# Fitting an antibody to an archaeal 16S rRNA aminocarboxypropyltransferase

The surface covered by this antibody lies largely toward the C-terminal end of an archaeal 16S rRNA aminocarboxypropyltransferase. Its helices carry several acidic side chains and a pair of neighboring arginines, while nearby loops add aromatic and other nonpolar residues. A binder here faces both kinds of charge as well as greasy patches.

Target sequence: MECHVRYEGDDDPEKCTARKLARFDLVALHNSARETPSGIVLDPHAEQALSPADRRDADNRVVALDCSWETADAERFSLRGPHRALPFLVAANPVNYGTPFQLTTAEALAGACCVLGERDVAETLLSKFRWGHTFLELNDEPLRRYAACADSAEVVAVQSEYLADAD

Starting antibody Fv: VH: EVQLVESGGDLVKPGGSLKLSCAASRFTFGGRSMSWVRQTPDKRLEWVATISYDGGSTYYPDSVKGRFTISRDNAKNTLYLQMSSLRSEDTAMYYCARFFMALFKYWGQGTSVTVSS VL: DVVMTQTPLSLPVSLGDQASISCRSSQSELQSNGIPIIHWYLQKPGQSPKVLMYKASNRASGVSDRFSGSGSGTDFTLKISRVEAEDLGVYFCSQWLGRITTFGAGTKLELK

The two are predicted to dock like this:
């Protein structure tokens, strides 16, 4: 599984998880949608949840967005491949610790890899962060259940159980 | 509302064995991780074991590892705790709990285990 | 090896008082293994523990806004702005880290 990031570069470089992963050659950064290769685009506004069924259409690539909402919206149709929203997951990063859906780029890529059956890739990505293994431990049950789903509808059914529990 | 009912607590001699049960209802038991947590006579709480929703992963603190085994039967909506080599310090009220993201959200009423000669 | 140190162990109060309970984690054994998750539970007499606060500062459903939680790193605090009779009982903090849950020894909130 190749990990790619559409990257804008306006944030604090030392706090950016995408830049850290790129320094270790674990992700490729792209400064434009045109340069970004085709793959599953992790898009929080997508109508369909990511599921194991997406492995067939992935070209073995996942693309995270690490840019402003305005840039992501403007480039939405230039990013090639299916757009998918991550299902319910809880952040382990220090900024958004314990908060649903407030994932860093590293967490988003790792969560996507887990849902797609590439847990080894997720572990490698997260090994670069002190909080990284906490993300997998905290989300262990939902990630395993999502990875066992056949399609997006089943993933949505599973996430609905966790949304009901999150109060 | 979630319902958890523990049973099987008893008086047991040191070195003995005991199997606790927890009957779960009013939720999809086979989709949720479950735990045992105990409360000793001095009112301290101690996590004892956790099992994943499908039974594929189990976790224990060092104090019970190798002596206690958590298991589940999803067809019967039942959680188990097999305890062996029991010691006086295992005397406690044993609670069944539903585990979610590091949180014991729902607890049963408990079953009492006394280890004494 | 994680120890959760909870203070005080007993907290006598009058109704209407402000109360404060402290919880400290032993950092040295688990500093390299991620960030701990802290919860608070209340056990009323004759009852099982119930979730009071989750992730340090979030109130569980049905918990009064008189309860607030704060803290970071290894030091966490639970505050009750005005103690009512229904608040009496034993308060436990918990830490989850590295798949291990550890509880504090408890603080008994009781009338003077």
């Amino acid at each position: 599984m190749e990990c790619h990031v559409r990257y804008e570069g306006d944030d604090d470089p030392e706090k950016c998880t995408a830049r850290k992963l790129a320094r270790f050659d674990l992700v490729a950064l792209h400064n434009s949608a045109r340069e970004t290769p085709s793959g599953i685009v992790l898009d929080p506004h997508a109508e369909q949840a990511l599921s194991p069924a997406d492995r067939r259409d992935a070209d073995n690539r996942v693309v995270a967005l690490d840019c402003s909402w305005e840039t992501a919206d403007a480039e939405r149709f230039s990013l090639r491949g299916p757009h998918r929203a991550l299902p319910f997951l809880v952040a382990a990063n220090p900024v958004n610790y314990g908060t649903p859906f407030q994932l860093t780029t590293a967490e988003a890529l790792a969560g996507a890899c887990c849902v797609l059956g590439e847990r080894d890739v997720a572990e490698t990505l997260l090994s670069k962060f002190r909080w990284g293994h906490t993300f997998l431990e905290l989300n262990d049950e939902p990630l395993r259940r999502y990875a066992a789903c056949a399609d997006s509808a089943e993933v949505v059914a599973v996430q609905s159980e966790y949304l009901a529990d999150a109060d | 509302e979630v319902q958890l009912v523990e049973s099987g607590g008893d008086l047991v001699k040191p070195g003995g064995s005991l199997k606790l049960s927890c009957a779960a209802s009013r939720f999809t038991f086979g989709g949720r991780s479950m735990s045992w947590v105990r409360q000793t006579p001095d009112k301290r709480l101690e996590w004892v074991a956790t099992i994943s929703y499908d039974g594929g992963s189990t976790y224990y603190p060092d104090s019970v590892k190798g002596r206690f085994t958590i298991s589940r039967d999803n067809a019967k909506n039942t959680l188990y705790l097999q305890m062996s080599s029991l010691r006086s310090e295992d005397t406690a009220m044993y609670y069944c709990a539903r585990f979610f993201m590091a949180l014991f959200k729902y607890w049963g009423q408990g079953t009492s285990v006394t280890v004494s000669s | 090896d994680v120890v959760m140190t909870q203070t005080p162990l007993s907290l006598p109060v009058s109704l209407g008082d402000q109360a404060s309970i402290s919880c400290r984690s032993s950092q040295s054994e688990l500093q390299s293994n991620g960030i701990p998750i802290i919860h608070w539970y209340l056990q009323k007499p004759g009852q099982s523990p119930k979730v009071l606060m989750y992730k340090a500062s979030n109130r569980a459903s049905g918990v009064s806004d008189r309860f607030s939680g704060s803290g970071s790193g290894t030091d966490f605090t639970l505050k009750i702005s005005r103690v009512e009779a229904e608040d009496l009982g034993v308060y436990f903090c918990s830490q989850w880290l590295g798949r291990i849950t550890t509880f504090g020894a408890g603080t008994k909130l009781e009338l003077k």

A script chose the substitutions, and each mutant was built on and compared with the best design so far. All structures and binding effects described here came from computation, and however reasonable they look, none was measured. Numbering runs sequentially along each chain, with antibody positions labeled VH or VL.

## VH Y53F

VH Y53, in CDR-H2, rested against the target's two adjacent arginines, R144 and R145. Replacing it with phenylalanine raised the predicted affinity, and the substitution was kept.

The new ring lay against the same arginines, although a backbone hydrogen bond between VL N33 and target H133 disappeared elsewhere. Aromatic rings sit well along arginine side chains, and the hydroxyl may have been a burden to bury, with no hydrogen bond in return.

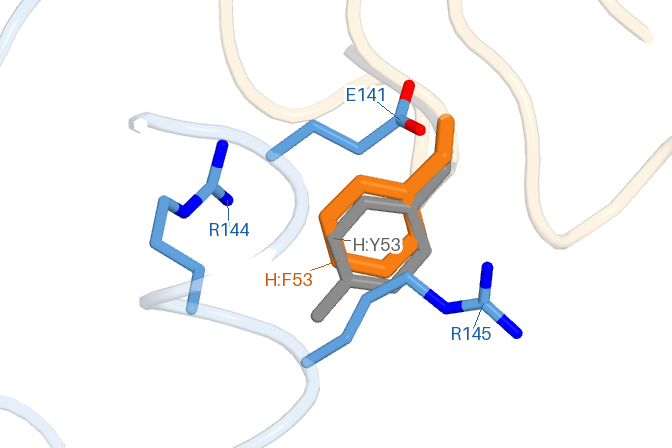
VH Y53F beside target E141, R144 and R145, with the old side chain in gray, the new one in orange and target residues in blue. Each close-up shows one of several predicted models, with close polar atoms joined by dashes; some don't hold up in repeat predictions, and the text doesn't count them.

## VH R32Y

In CDR-H1, VH R32 formed salt bridges with target E141 and D165 and leaned on Y162. The tyrosine mutant ranked far lower and was discarded.

It could not be placed on the target with confidence, so there were no new contacts to interpret. A neutral ring cannot balance two carboxylates, which probably explains the loss.

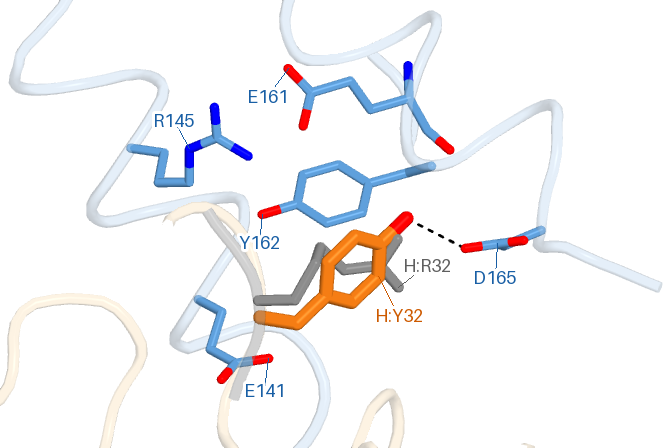
VH R32Y with target E141, R145, E161, Y162 and D165.

## VH F53Y + VH F99Y

This mutant restored the tyrosine at VH 53, where phenylalanine lay against target R144 and R145, and added a hydroxyl to VH F99, a CDR-H3 residue that only grazed target E141. The modelled interface deteriorated, and both phenylalanines stayed.

VH Y53 retained contact with R145 but not R144, while VH Y99 remained marginal. The earlier comparison at VH 53 suggests that the reversal contributed, but the effect of VH F99Y was not isolated.

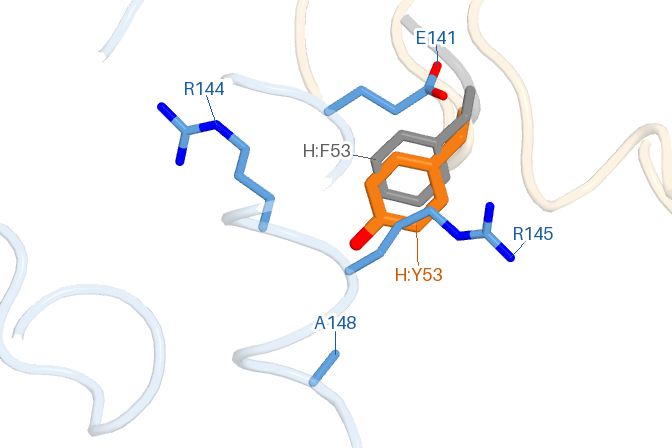
VH F53Y with target E141, R144, R145 and A148.

## VH D54T

VH D54, next along CDR-H2, made a salt bridge with target R144. With threonine there, predicted affinity was much lower, so the aspartate remained.

No reliable binding arrangement emerged for the mutant. Threonine can form hydrogen bonds but carries no charge, and the result suggests that R144 needs an acidic partner.

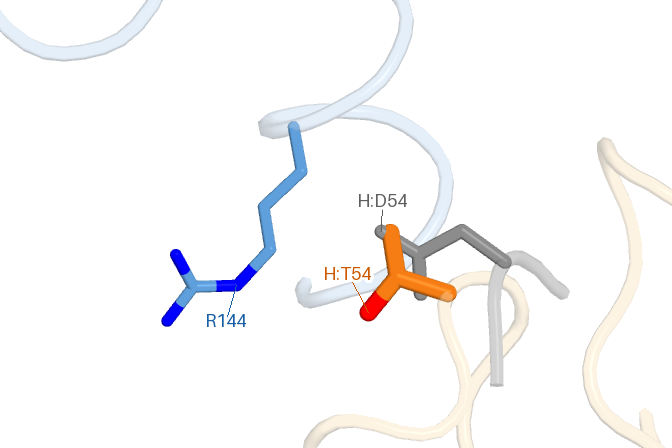
VH D54T with target R144.

## VH R32Y + VH S33N

Here the tyrosine at VH 32 was paired with a substitution next door. VH R32 had bridged target E141 and D165 and touched Y162, while VH S33 hydrogen-bonded to E141 through both backbone and side chain. The combination was computed to be strongly unfavorable and was dropped.

Its position on the target was again uncertain. VH R32Y had done similar damage alone, so the asparagine evidently offered no rescue, but its own effect remained unknown.

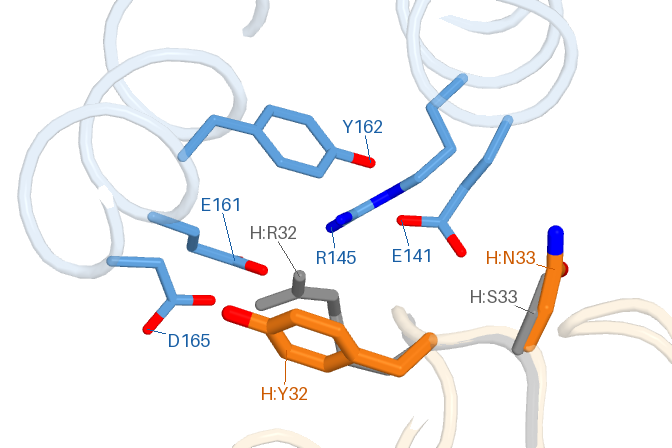
VH R32Y + VH S33N, laid onto the earlier design's pose, with target E141, R145, E161, Y162 and D165.

## VH T28N

VH T28, in CDR-H1, made only glancing contact with target E161. Asparagine improved the modelled interface, and this mutant became the best design so far.

VH N28 settled against E161 and hydrogen-bonded to it. Its amide extends farther from the backbone than threonine's hydroxyl, which probably brought a donor within reach of the glutamate.

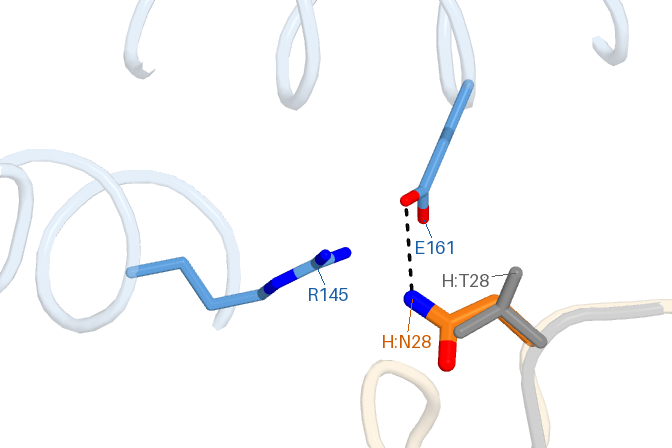
VH T28N with target R145 and E161.

## VH F100R + VL S61F

VH F100, in CDR-H3, nestled among target F88, P142 and Y162, and VL S61, in CDR-L2, brushed target D167. The double mutant ranked far lower, and neither substitution was retained.

VH R100 gained a salt bridge to D165 and hydrogen bonds to the backbone of Y162 and D165, but gave up F88 and P142. VH K105 also paired with D165, while VL F61 found no consistent partner. The new polar contacts may have been poor payment for lost nonpolar packing, although the two substitutions were not tested separately.

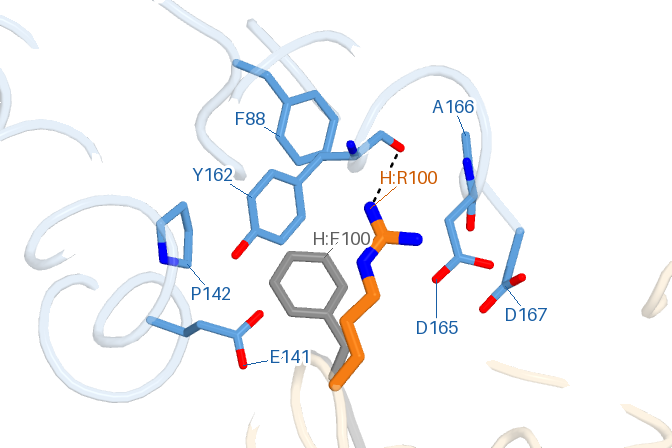
VH F100R with target F88, E141, P142, Y162, D165, A166 and D167.

## VL R99D

In CDR-L3, VL R99 lay along target E137 and formed a salt bridge with D140. Reversing its charge lowered the predicted affinity, and the mutant was set aside.

VL D99 made neither interaction and placed its negative charge near that of E137. Repulsion and lost packing were both plausible causes, and this mutant alone could not show whether the salt bridge mattered.

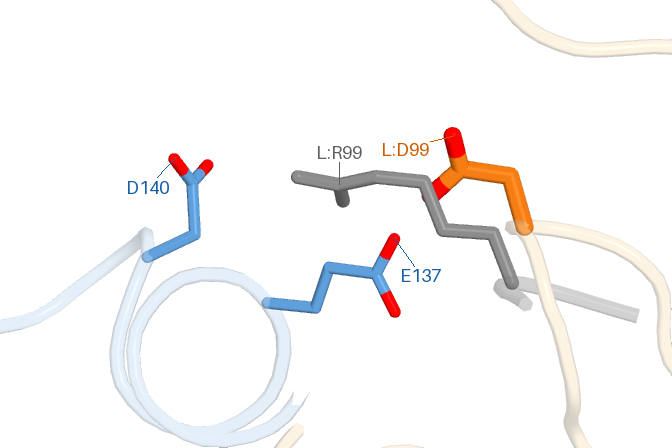
VL R99D with target E137 and D140.

## VL S32L

VL S32, in CDR-L1, had just a faint contact with target R130. Leucine left the ranking essentially unchanged and was not adopted.

The larger side chain made no lasting contact with the target, so its nonpolar surface apparently went unused. Elsewhere, VL R99 came close to the like-charged target R119.

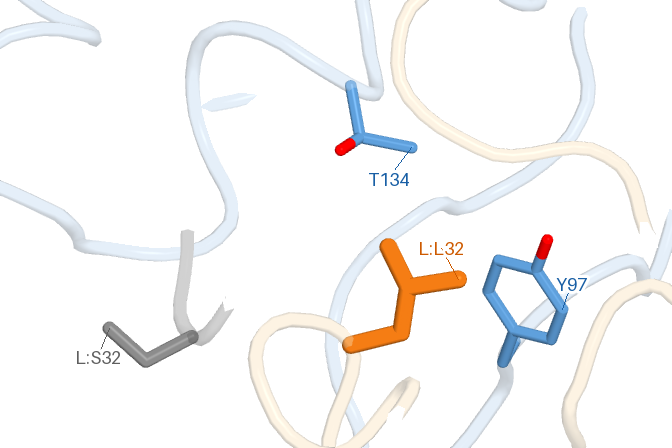
VL S32L, with the old binder laid onto the new pose, near target Y97 and T134.

## VL W96L

The indole of VL W96, in CDR-L3, rested on target E137. Exchanging it for leucine made the modelled interface deteriorate sharply, so tryptophan stayed.

VL L96 no longer engaged the target consistently. Leucine is also hydrophobic, but it probably lacked the reach and broad face needed to cover this part of the helix. Tryptophan may also have supported the surrounding antibody loops.

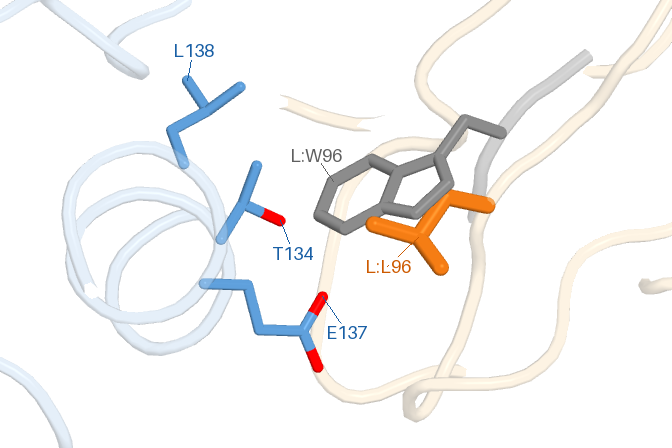
VL W96L with target T134, E137 and L138.

## VH S57N

VH S57 sat in CDR-H2, just within reach of target R144. Predicted affinity was about the same with asparagine, and the serine was left in place.

VH N57 stayed equally peripheral, and VL R99 again approached target R119. Unlike the asparagine at VH 28, this one gained no hydrogen bond, a likely reason it made little difference.

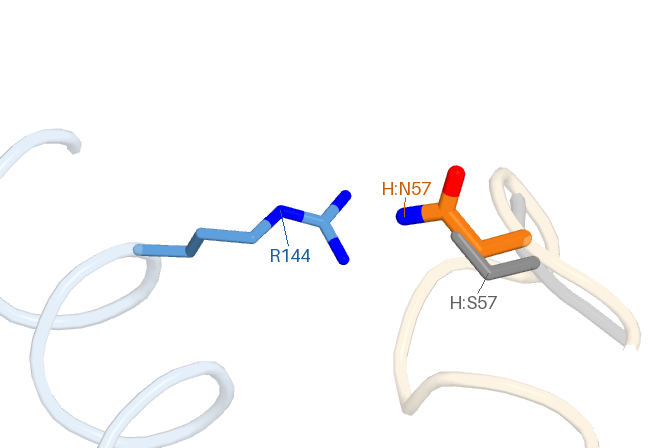
VH S57N with target R144.

## VH R32G

Glycine removed the entire side chain of VH R32, which had paired with target E141 and D165 and rested on Y162. The substitution was computed to be highly unfavorable and was not carried forward.

VH G32 scarcely reached E141. VH R98 picked up a salt bridge to that glutamate and VH K105 moved against D165, but VH D54 lost target R144 and VH F100 lost target F88. Since both a bulky and a minimal replacement fared badly, the missing arginine was a likelier explanation than crowding. It may have helped position the neighboring loops too.

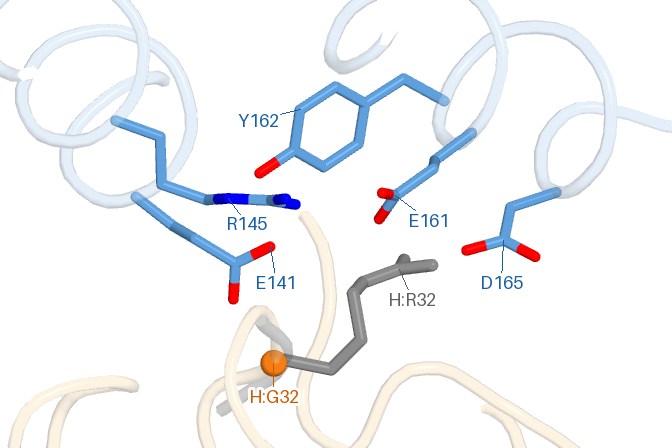
VH R32G with target E141, R145, E161, Y162 and D165.

## VL R99Y

VL R99, still lying along target E137 and salt-bridged to D140, was next changed to tyrosine. The mutant ranked higher and became the best design so far.

VL Y99 kept the contact with E137 without the salt bridge. Elsewhere, VH M101 lost contact with target L138, and VL I35 with target Y97, so the contacts did not fully explain the gain. Together with the aspartate result, this suggested that covering E137 without repelling it mattered more than pairing with D140. A neutral ring would also avoid any repulsion from target R119.

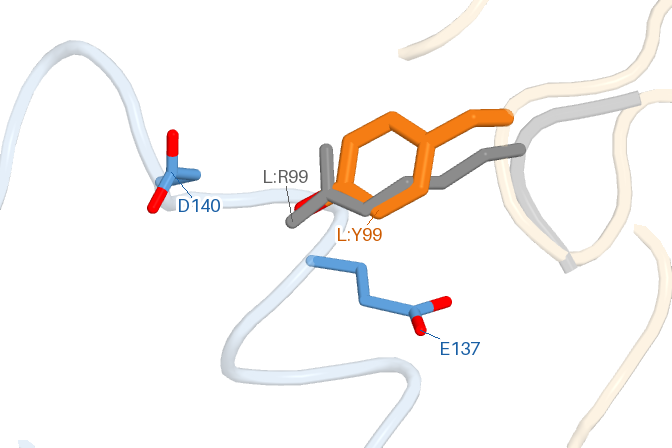
VL R99Y with target E137 and D140.

## VL A56L

VL A56, in CDR-L2, had no regular partner on the target. With leucine in its place, predicted affinity fell, and the alanine was retained.

VL L56 made no persistent contact either. Target L138 regained VH M101 but lost VL W96. The added bulk may have shifted nearby loops, though the contacts gave no clear explanation.

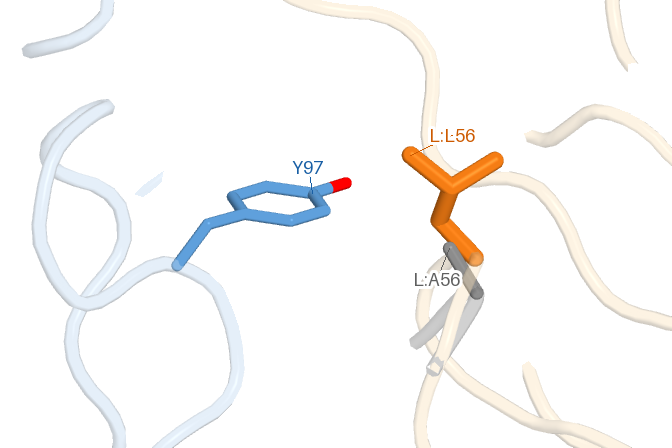
VL A56L near target Y97.

## VH S33T + VL I35V

VH S33 hydrogen-bonded to target E141 through its backbone and side chain. VL I35, in CDR-L1, lay against target W131 and made a backbone hydrogen bond to T134. With both replaced, the modelled interface improved, and the pair was kept.

VH T33 preserved both bonds to E141. VL V35 retained W131 and T134 and added contact with R130, while VH K105 settled against target D165. Threonine may have steadied the hydroxyl, or the shorter valine may have let its loop sit closer, but neither could be credited alone.

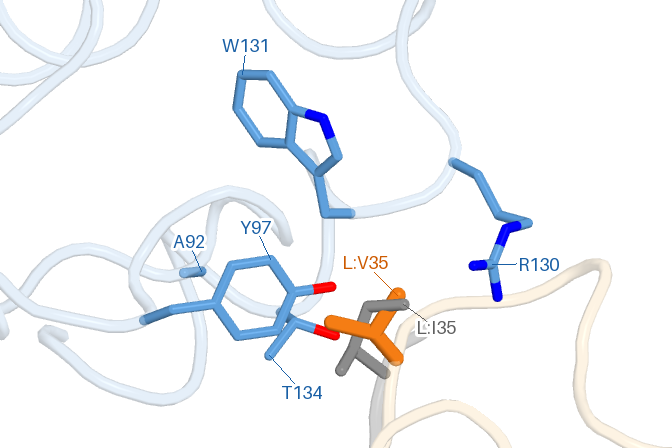
VL I35V with target A92, Y97, R130, W131 and T134.

## The resulting design

The best design overall carried VH T28N + VH S33T + VH Y53F + VL I35V + VL R99Y. It ranked far higher than the starting antibody, and its interface was predicted with confidence.

Final sequence: VH: EVQLVESGGDLVKPGGSLKLSCAASRFNFGGRTMSWVRQTPDKRLEWVATISFDGGSTYYPDSVKGRFTISRDNAKNTLYLQMSSLRSEDTAMYYCARFFMALFKYWGQGTSVTVSS VL: DVVMTQTPLSLPVSLGDQASISCRSSQSELQSNGVPIIHWYLQKPGQSPKVLMYKASNRASGVSDRFSGSGSGTDFTLKISRVEAEDLGVYFCSQWLGYITTFGAGTKLELK

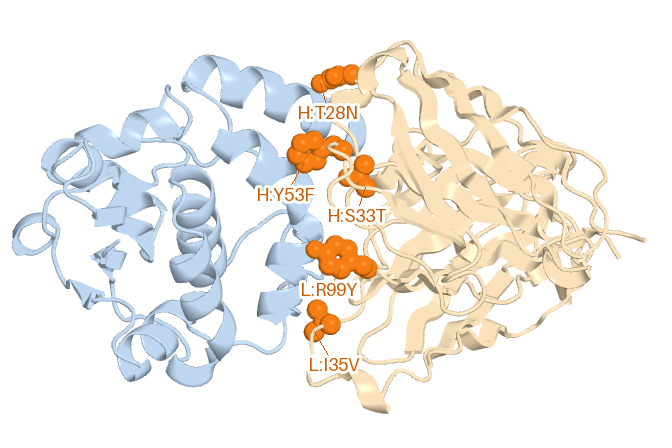
The whole final complex, with the target in pale blue, the antibody in pale orange and side chains that differ from the start as orange spheres.

## What this target wants from a binder

The predictions favored keeping two charged anchors: arginine at VH 32, between target E141 and D165, and aspartate at VH 54, facing R144. Around them, they favored phenylalanine at VH 53 against the target's arginine pair and asparagine at VH 28 to reach E161. A small hydroxyl-bearing residue at VH 33 maintained the bonds to E141.

Along the helix bearing target E137 and L138, the models preferred large aromatic side chains, with tryptophan at VL 96 and tyrosine at VL 99. They also supported retaining VH F100 against target F88 and Y162, and a compact nonpolar residue at VL 35 beside W131, although that evidence came from double mutants.

The computed results argued against neutralizing either anchor, shrinking VL W96 to leucine or placing an acid next to target E137. Larger side chains at VL 32, VL 56 and VH 57 gained no contacts and brought no predicted benefit.